The target is an anti-sigma factor antagonist from a Leptospiraceae bacterium, and the sequence shown may be one domain of it. Proteins of this family help control transcription by binding anti-sigma factors. The binder is a 66-residue minibinder with three helices.

Target sequence: MVEFEHINHPTHTIIALKGEVDLYGVGDLKKELMKYIEENKDSINSLAIDMSQLKYMDSSGIALMANLQKKVKAQGGKFYLLAVNEDIMNVLRLSALDSFFNIHESADALP

Starting binder sequence: MSEFEIEFKERIETLSEEEIKEYLILLIEIKYRLASDDDGEGDEEIDRLINKAIEIIKAELEELNQ

Here is the predicted structure of the unmutated complex.
């Protein structure tokens, strides 16, 4: 199952994911994240998904990340993925999406 | 061939046939999930990237089966 929490940061909205993003959990996660982004649209200048504690992400999780990027960009914000582990990074590379996302090592590396 | 296409093809060429089939399935699943979850507007960049990646993978699978 996937859990998430908000991480305090002075300039970026950071949401950390823990566990696994798959078909069984992605629907609830999407609903919660989209609601959060909409309710906070005036305060979100950038949104970063911290993946340092995420063990697994399948096609449903990848599609969710793409939809979050679309939502944030549509309201004028920037979207980032943080601390993508090697297994997930390889999936992104082999799905041709490593250049599609803005990927950084940590919140400290964000512009 | 673009720089992206060259780099992606090189990545795919390092894989076994079974791995390539798994990633083709992944790409097809991502494509359909994005289409079904879209709020009425597509993202032309991701659609183009995924479609090109699928094309490259299918060509590699055809070569392996010759």
């Amino acid at each position: 199952m996937v859990e998430f929490e908000h991480i305090n940061h002075p300039t970026h909205t950071i949401i950390a994911l823990k566990g696994e993003v798959d078909l069984y959990g992605v629907g609830d996660l999407k609903k919660e994240l989209m609601k959060y982004i909409e309710e906070n649209k005036d305060s979100i200048n950038s949104l970063a998904i911290d993946m340092s504690q995420l063990k697994y992400m399948d096609s449903s999780g990848i599609a969710l990340m793409a939809n979050l990027q679309k939502k944030v960009k549509a309201q004028g914000g920037k979207f980032y993925l943080l601390a993508v582990n090697e297994d997930i990074m390889n999936v992104l590379r082999l799905s041709a999406l490593d250049s599609f996302f803005n990927i950084h090592e940590s919140a400290d590396a964000l512009p | 061939m673009s720089e992206f296409e060259i780099e992606f093809k090189e990545r795919i060429e390092t894989l076994s046939e079974e791995e390539i089939k798994e990633y083709l399935i992944l790409l097809i699943e991502i494509k359909y999930r994005l289409a079904s979850d879209d709020d009425g507007e597509g993202d032309e960049e991701i659609d183009r990237l995924i479609n090109k990646a699928i094309e490259i993978i299918k060509a590699e699978l055809e070569e392996l089966n010759q």

The site on the target is built mainly from two helices and a loop. One helix runs along the site from Ser59 to Lys70, with Ile62, Ala63, Ala66 and Asn67 between them. The second contributes Asn90, Val91, Arg93, Leu94 and Ser95, and leads into a loop from Ala96 to Phe100. Lys30, on a separate helix, adds a positive charge at the edge. The surface is therefore mixed: greasy patches around Ala63, Leu94 and Phe100, with polar and charged groups close by.

In the starting model, binder helix 1 lies against Leu94, Ala96 and Asp98, helix 2 crosses Ser59, Ala63 and Ser95, and helix 3 covers Phe100. The loop between helices 2 and 3 reaches Lys30 and Lys70. All of this, the structures and the binding outcomes alike, is computed rather than measured, and any of it could be mistaken.

## Trial 1: Asp37→Met

Asp37→Met is predicted to be binding-neutral, so the parent sequence stays as it is. Binder residue 37 sits in the loop after helix 2, where Asp37 forms a salt bridge with target Lys30. Met37 gives up that charge pairing but packs against Val26, Lys30, Ala63, Leu64 and Asn67, and its backbone hydrogen-bonds to Lys30. Elsewhere, binder Glu29 loses its hydrogen bond to Ser59 and Arg33 its packing on Ala63. The new hydrophobic contact probably offsets what is lost.

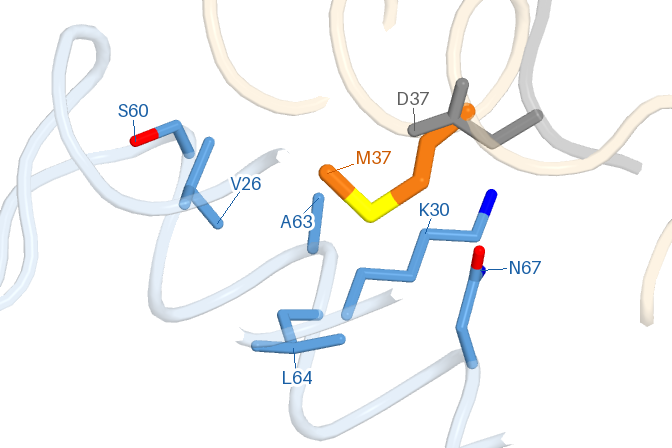
Asp37→Met in close-up, with the old side chain gray, the new one orange and target residues, including Lys30, Ala63 and Asn67, blue. The close-ups each come from a single predicted structure, whose polar contacts are dashed; the description keeps to bonds found in a majority of the models.

## Trial 2: Ile46→Tyr

Introducing Ile46→Tyr into the binder is predicted to decrease its affinity for the target, and the parent sequence is kept. Ile46 is on helix 3, where it packs on target Leu97 and Phe100. With Tyr46 the modelling does not settle on a reliable placement of the binder, so no replacement contacts can be read. Tyr is bulkier than Ile and carries a polar hydroxyl, which may suit this greasy spot poorly.

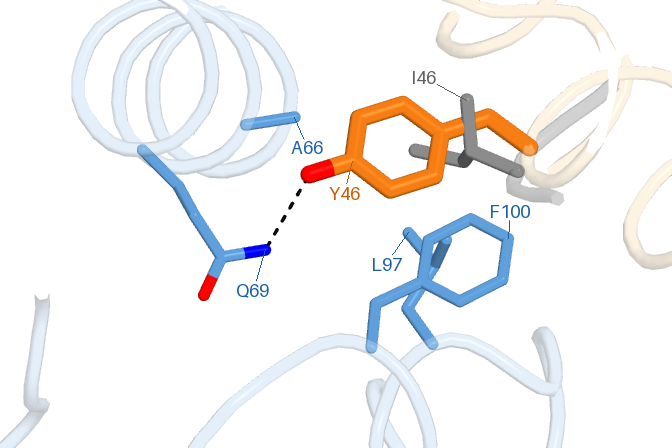
Ile46→Tyr in close-up, near target residues Ala66, Gln69, Leu97 and Phe100.

## Trial 3: Asp37→Asn/Asp43→Pro

If you make Asp37→Asn/Asp43→Pro in this binder, predicted binding to the target goes down by a large margin. The parent sequence carries on. Both residues are in the loop between helices 2 and 3: Asp37 pairs with target Lys30, and Asp43 packs on Phe100. The double variant has no trustworthy bound model, so the fate of either contact is unknown. Asn37 lacks the charge needed for a salt bridge, but so does Met37, which is predicted to be tolerated. Loss of charge alone is thus a weak explanation, and the pair cannot be separated.

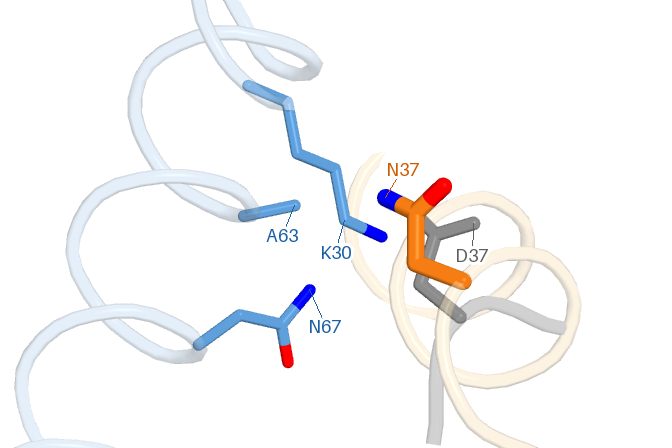
Asp37→Asn in close-up, near target residues Lys30, Ala63 and Asn67.

## Trial 4: Ile46→Met

The Ile46→Met variant's engagement with the target likely fades, and the parent sequence is retained. This is the helix 3 position that rests on target Leu97 and Phe100. Met keeps the hydrophobic character, yet the prediction again finds no dependable arrangement at the interface. Met is longer and more flexible than Ile, so shape may matter here as well as greasiness; without a clear pose, that remains a guess.

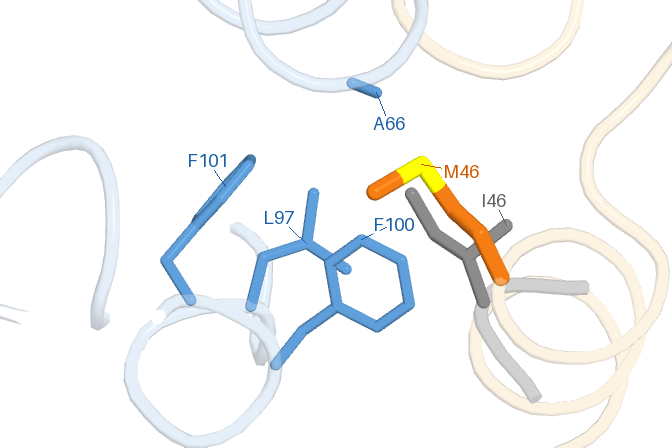
Ile46→Met in close-up, near target residues Ala66, Leu97, Phe100 and Phe101.

## Trial 5: Leu27→Pro/Ile46→Glu

If we introduce Leu27→Pro/Ile46→Glu, what we will see is much looser binding, according to the prediction. The parent sequence is unchanged. Leu27 lies within helix 2 and packs on target Ser95; Ile46, on helix 3, covers Leu97 and Phe100. The double variant yields no bound arrangement worth interpreting. Pro is a poor fit inside a helix and Glu puts a charge where a greasy side chain was, so either could plausibly do harm. The trial does not say which does more.

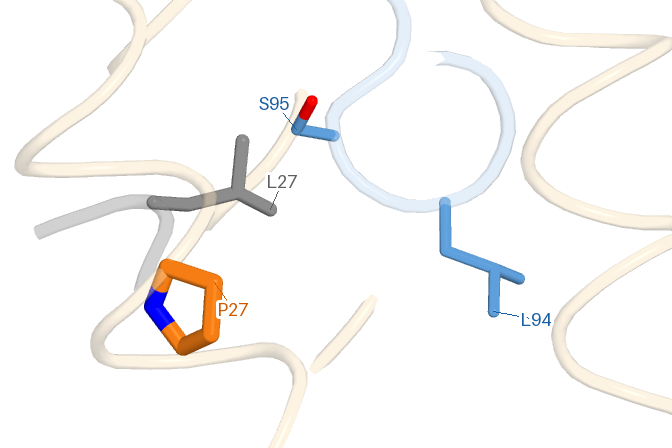
Leu27→Pro in close-up, with the variant laid onto the earlier design's pose near target residues Leu94 and Ser95.

## Trial 6: Phe8→Tyr/Ile30→Val

Phe8→Tyr/Ile30→Val is predicted to be binding-neutral, and the parent sequence stays in place. Phe8, on helix 1, packs on target Leu94 and Ala96. Tyr8 keeps both contacts and adds a side-chain hydrogen bond to the backbone of Leu94. On helix 2, Ile30 touches Ser59, Ile62 and Leu97, while the smaller Val30 keeps only the first two. Binder Arg33 also loses its packing on Ala63. A gain at one position may be cancelling a cost at the other, though the pair alone cannot show it.

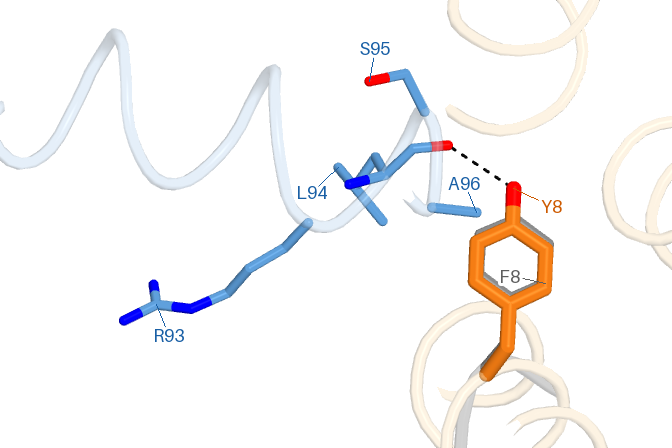
Phe8→Tyr in close-up, near target residues Arg93, Leu94, Ser95 and Ala96.

## Trial 7: Glu22→Lys/Arg33→Ile

Introducing Glu22→Lys/Arg33→Ile into the binder is predicted to increase its affinity for the target, and this double variant becomes the parent sequence. Both positions are on helix 2. Residue 22 has no steady target contact before or after. Arg33 hydrogen-bonds to target Ser59 and packs on Ser59, Ser60 and Ala63; Ile33 drops the hydrogen bond but keeps all the packing. An uncharged, greasy side chain may sit more comfortably beside Ala63. Even so, the share owed to Lys22 is unknown.

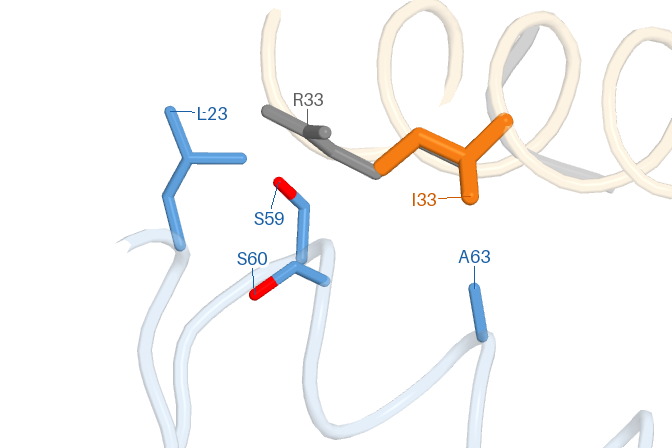
Arg33→Ile in close-up, near target residues Leu23, Ser59, Ser60 and Ala63.

## Trial 8: Leu26→Phe

If you make Leu26→Phe in this binder, predicted binding to the target goes down, and the parent sequence is kept. Leu26 is on helix 2 and packs on target Ser59. Phe26 reaches much further, touching Asp58, Ser59, Ile62, Val91 and Ser95. On contacts alone this looks like an improvement, so they do not explain the result. One possibility is that the larger ring is awkward to accommodate.

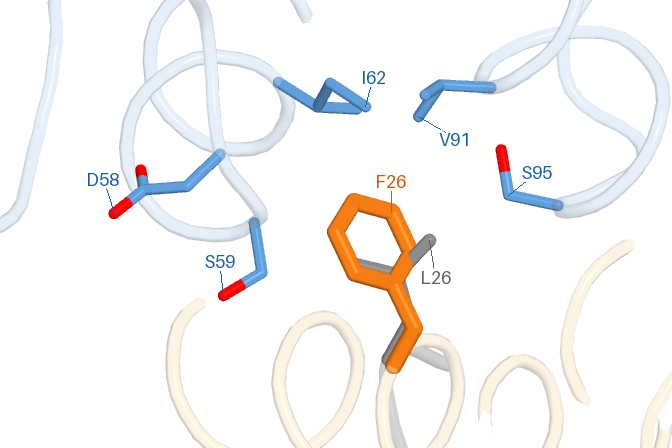
Leu26→Phe in close-up, near target residues Asp58, Ser59, Ile62, Val91 and Ser95.

## Trial 9: Asp38→Lys/Asp43→Glu

The Asp38→Lys/Asp43→Glu variant's engagement with the target likely fades, and the parent sequence stands. Both positions are in the loop between helices 2 and 3. Residue 38 makes no steady target contact with either side chain. Asp43 packs on target Phe100, whereas Glu43, with the same charge but a longer side chain, makes no steady contact. The lost packing is a reasonable suspect, but the reversed charge at 38 could contribute too.

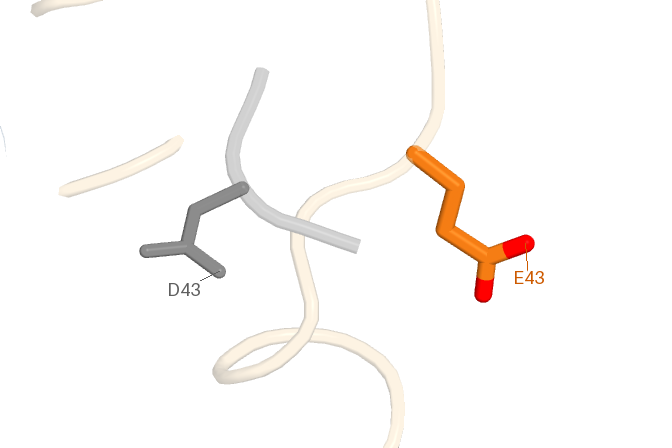
Asp43→Glu in close-up, with the old binder laid onto the new pose and no target residue close enough to be drawn.

## Trial 10: Gly40→Phe

If we introduce Gly40→Phe, what we will see is steady binding, by prediction. The parent sequence is not replaced. Gly40, in the same loop, has no side chain to offer and no steady contact. Phe40 packs on target Ala66, Asn67 and Lys70. Around it, binder Leu34 gains packing on Ala66, Asp39 a salt bridge with Lys30, and Gly42 a backbone hydrogen bond to Lys70. The contacts do not explain why so many additions bring no predicted gain.

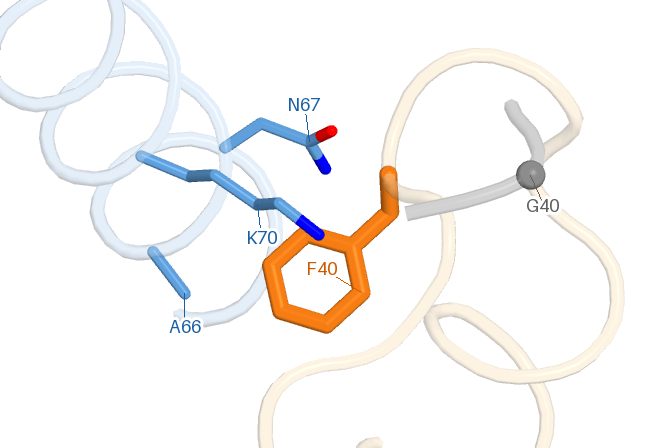
Gly40→Phe in close-up, with the old binder laid onto the new pose near target residues Ala66, Asn67 and Lys70.

## Trial 11: Leu34→Tyr

Leu34→Tyr is predicted to be a loss for binding, so the parent sequence remains. Leu34 is near the end of helix 2 and packs on target Ala63. Tyr34 leaves Ala63 and packs on Ala66, Asn67 and Lys70 instead, while binder Ile30 gains contact with Leu97. The count of neighbors rises, yet the outcome worsens. The compact, greasy Leu may simply match Ala63 better than a large side chain with a polar end.

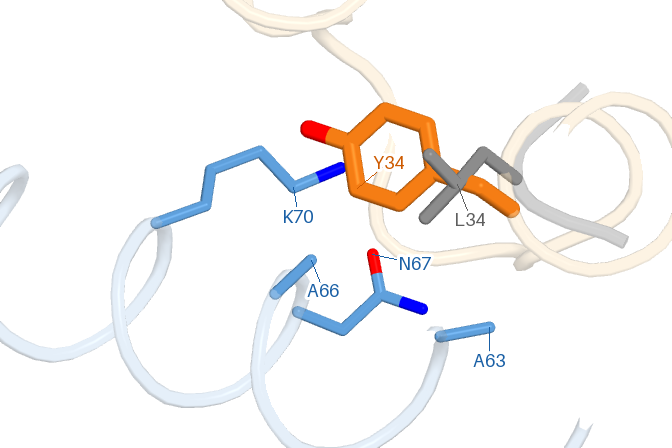
Leu34→Tyr in close-up, near target residues Ala63, Ala66, Asn67 and Lys70.

## Trial 12: Glu45→Ile

Introducing Glu45→Ile into the binder is predicted to decrease its affinity for the target, and the parent sequence is retained. Glu45 starts helix 3 and packs on target Phe100. Ile45 packs on the same residue, so the listed contacts do not account for the loss. The replacement does remove a negative charge, but what that charge contributes cannot be seen in the model.

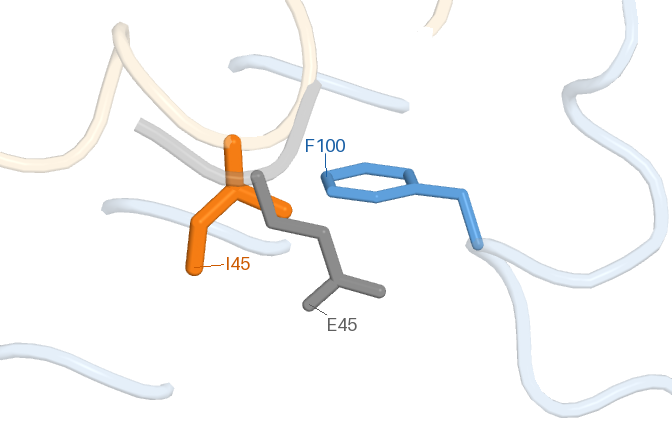
Glu45→Ile in close-up, near target residue Phe100.

## Trial 13: Leu26→Lys

If you make Leu26→Lys in this binder, predicted binding to the target goes down; the parent sequence carries on. At this helix 2 position, Leu26 packs on target Ser59. Lys26 packs on Val91 instead, and its backbone hydrogen-bonds to Ser59. Placing a charged side chain against a greasy residue such as Val91 is likely unfavorable, which may outweigh the added hydrogen bond.

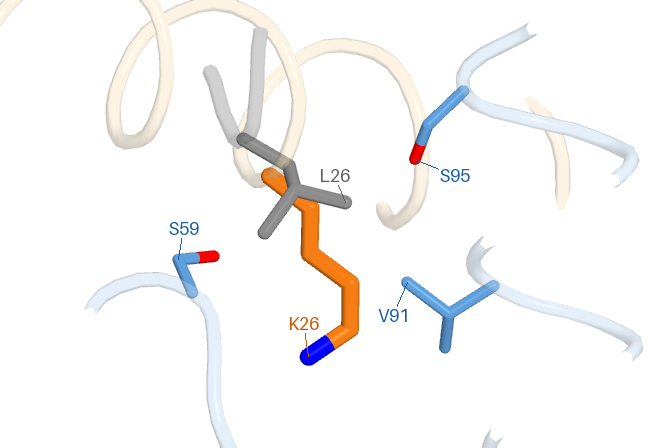
Leu26→Lys in close-up, near target residues Ser59, Val91 and Ser95.

## Trial 14: Leu26→Gln

The Leu26→Gln variant's engagement with the target likely fades, leaving the parent sequence as it was. Gln26 is uncharged but polar, and it only grazes target Ser59 and Ser95, where Leu26 packs firmly on Ser59. Nearby support weakens too: binder Phe8 loses Leu94 and Ile33 loses Ser59. Swapping a greasy side chain for a polar one probably loosens the packing in this part of the interface.

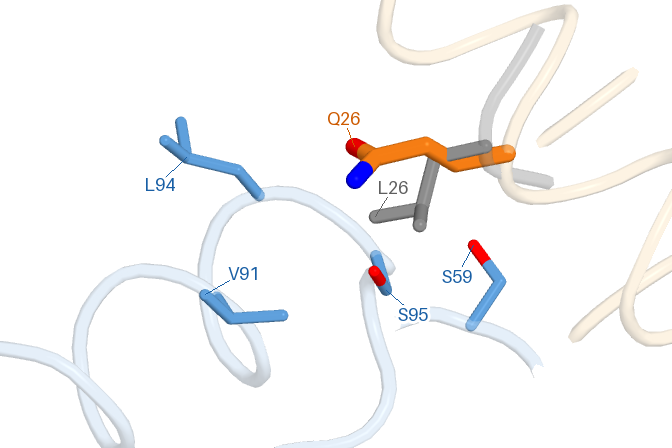
Leu26→Gln in close-up, near target residues Ser59, Val91, Leu94 and Ser95.

## Trial 15: Phe8→Tyr

If we introduce Phe8→Tyr, what we will see is tighter binding, as modelled, and the variant becomes the parent sequence. Phe8 packs on target Leu94, Ser95 and Ala96 from helix 1. Tyr8 holds on to Leu94 and Ala96, loses Ser95, and adds a side-chain hydrogen bond to the backbone of Leu94. Keeping the aromatic ring while gaining a polar contact likely accounts for the benefit. In trial 6 the same replacement came with Val30 and gave no gain, which hints at a cost from Val30, although the parent sequence was different then.

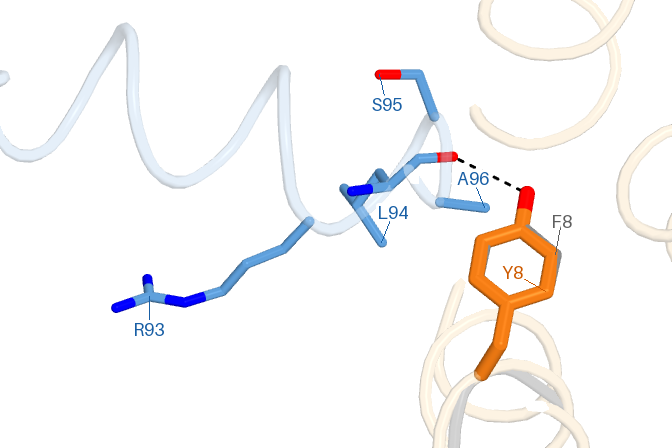
Phe8→Tyr in close-up, near target residues Arg93, Leu94, Ser95 and Ala96.

## Trial 16: Arg11→Gln/Leu49→Ala

Arg11→Gln/Leu49→Ala is predicted to be a large loss for binding, and the parent sequence is kept. Arg11, on helix 1, forms a salt bridge with target Asp98, hydrogen-bonds through its side chain to the backbone of Arg93, and packs on Arg93. Gln11 merely brushes Arg93 and Leu94. On helix 3, Leu49 packs on Phe100, but the small Ala49 only skims Ala96. Binder Tyr23, Glu29 and Glu45 also lose packing, on Val91, Ser59 and Phe100 respectively. Losing a charge pair and a greasy contact together plausibly explains the size of the drop, without dividing the blame.

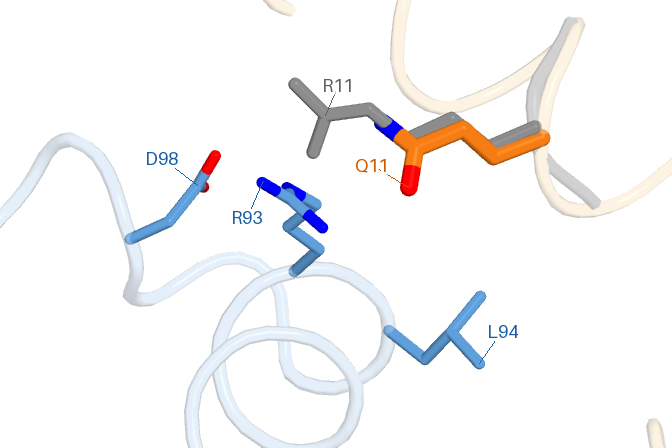
Arg11→Gln in close-up, near target residues Arg93, Leu94 and Asp98.

## Trial 17: Lys58→Glu

Introducing Lys58→Glu into the binder is predicted to leave its affinity for the target unchanged, and the parent sequence stays. Residue 58 is far along helix 3 and has no steady target contact as Lys or Glu. The one listed difference is elsewhere: binder Asp39 loses its salt bridge with target Lys70. A position away from the interface would be expected to tolerate even a reversal of charge.

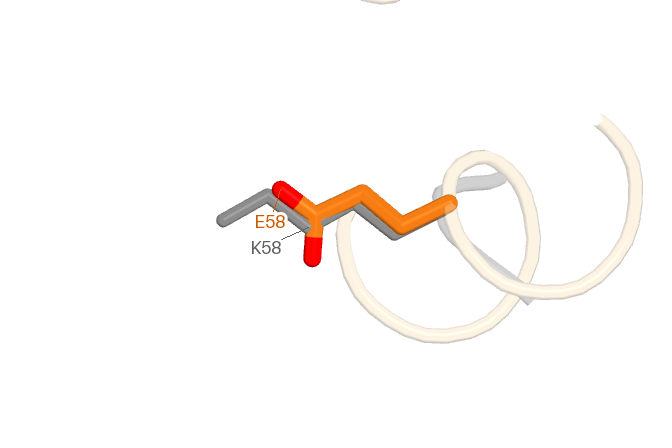
Lys58→Glu in close-up, with no target residue close enough to be drawn.

## Trial 18: Gly40→Phe/Ile46→Leu

If you make Gly40→Phe/Ile46→Leu in this binder, predicted binding to the target goes up, and the double variant becomes the parent sequence. Phe40, in the loop, packs on target Asn67 and Lys70, where Gly40 has no steady contact. On helix 3, Leu46 keeps Phe100 but gives up Leu97. Binder Asp39 switches its salt bridge from Lys70 to Lys30, and the backbone hydrogen bond to Lys70 passes from Glu41 to Gly42. The added aromatic packing may help, but Phe40 alone was neutral in an earlier parent sequence, so the gain belongs to the pair.

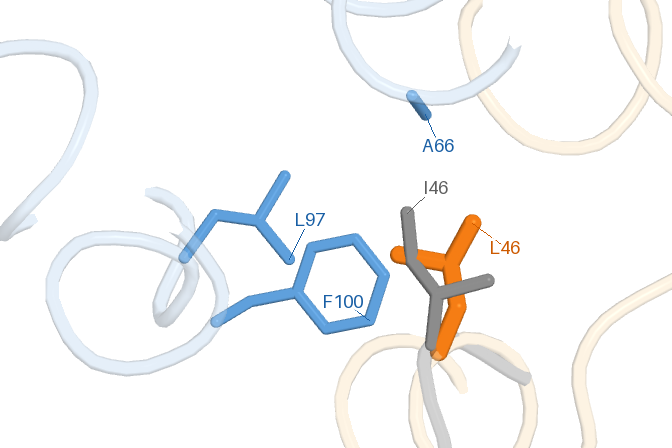
Ile46→Leu in close-up, near target residues Ala66, Leu97 and Phe100.

## Trial 19: Leu27→Asn

The Leu27→Asn variant's engagement with the target likely fades, so the parent sequence is unchanged. Leu27 packs on target Ser95 from helix 2. Asn27 keeps that contact and adds a side-chain hydrogen bond to the backbone of Leu94. Binder Leu26 gains Val91, and Leu49 and Ile50 gain Leu97, but Leu15 loses Leu94 and Tyr23 loses Val91. The polar side chain may weaken the greasy packing here by more than its hydrogen bond returns.

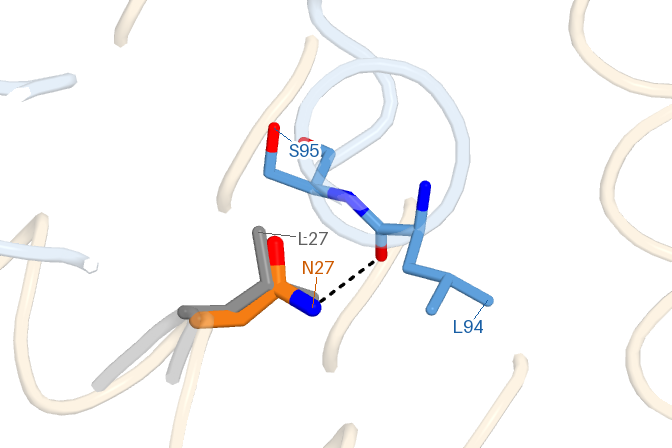
Leu27→Asn in close-up, near target residues Leu94 and Ser95.

## The final design

The best design overall is the one from trial 18. It carries Phe8→Tyr/Glu22→Lys/Arg33→Ile/Gly40→Phe/Ile46→Leu relative to the start, and its predicted binding is far better.

Final binder sequence: MSEFEIEYKERIETLSEEEIKKYLILLIEIKYILASDDDFEGDEELDRLINKAIEIIKAELEELNQ

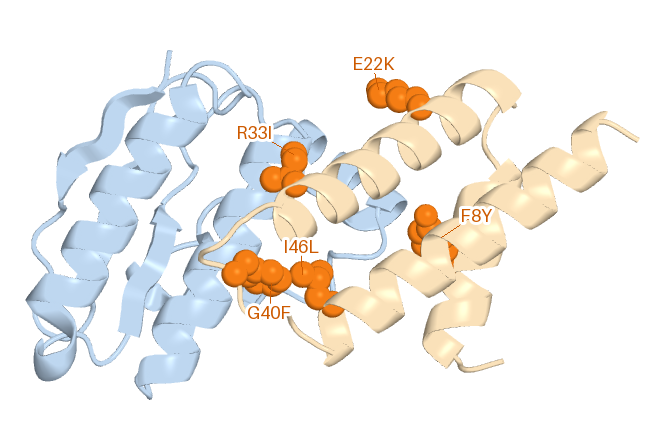
The whole final complex, with the target pale blue, the binder pale orange and the side chains that differ from the start shown as orange spheres.

## What this target wants from a binder

The predictions favor a binder whose greasy core is well fitted and whose polar contacts sit at definite places. On helix 1, position 8 favors Tyr, an aromatic ring against target Leu94 and Ala96 with a hydrogen bond to the Leu94 backbone. Arg11 looks worth keeping for Asp98 and the Arg93 backbone, though it was only changed together with Leu49.

On helix 2, Leu is favored at position 26 over Phe, Lys and Gln, at 34 over Tyr, and at 27 over Asn. Pro27 should be avoided as well, with the caution that it was tried only alongside Glu46. Ile33 suits the surface near Ser59 and Ala63, but its benefit was never separated from that of Lys22.

In the loop, position 37 accepts either Asp, which pairs with Lys30, or Met, which packs around it. Phe40 offers contact with Asn67 and Lys70, and is favored in company with Leu46. Asp43 is best left alone, since both pairs that changed it lost ground.

On helix 3, Phe100 calls for snug hydrophobic cover from positions 46 and 49. Position 46 favors a branched, greasy side chain, Ile or Leu; Tyr and Met are disfavored, and Glu fared badly in its pair. Glu45 is preferred to Ile for reasons the contacts do not reveal.

The broader caution is against judging a replacement by how many target residues it touches. Phe26 and Tyr34 both reach more of them and are still predicted to bind less well.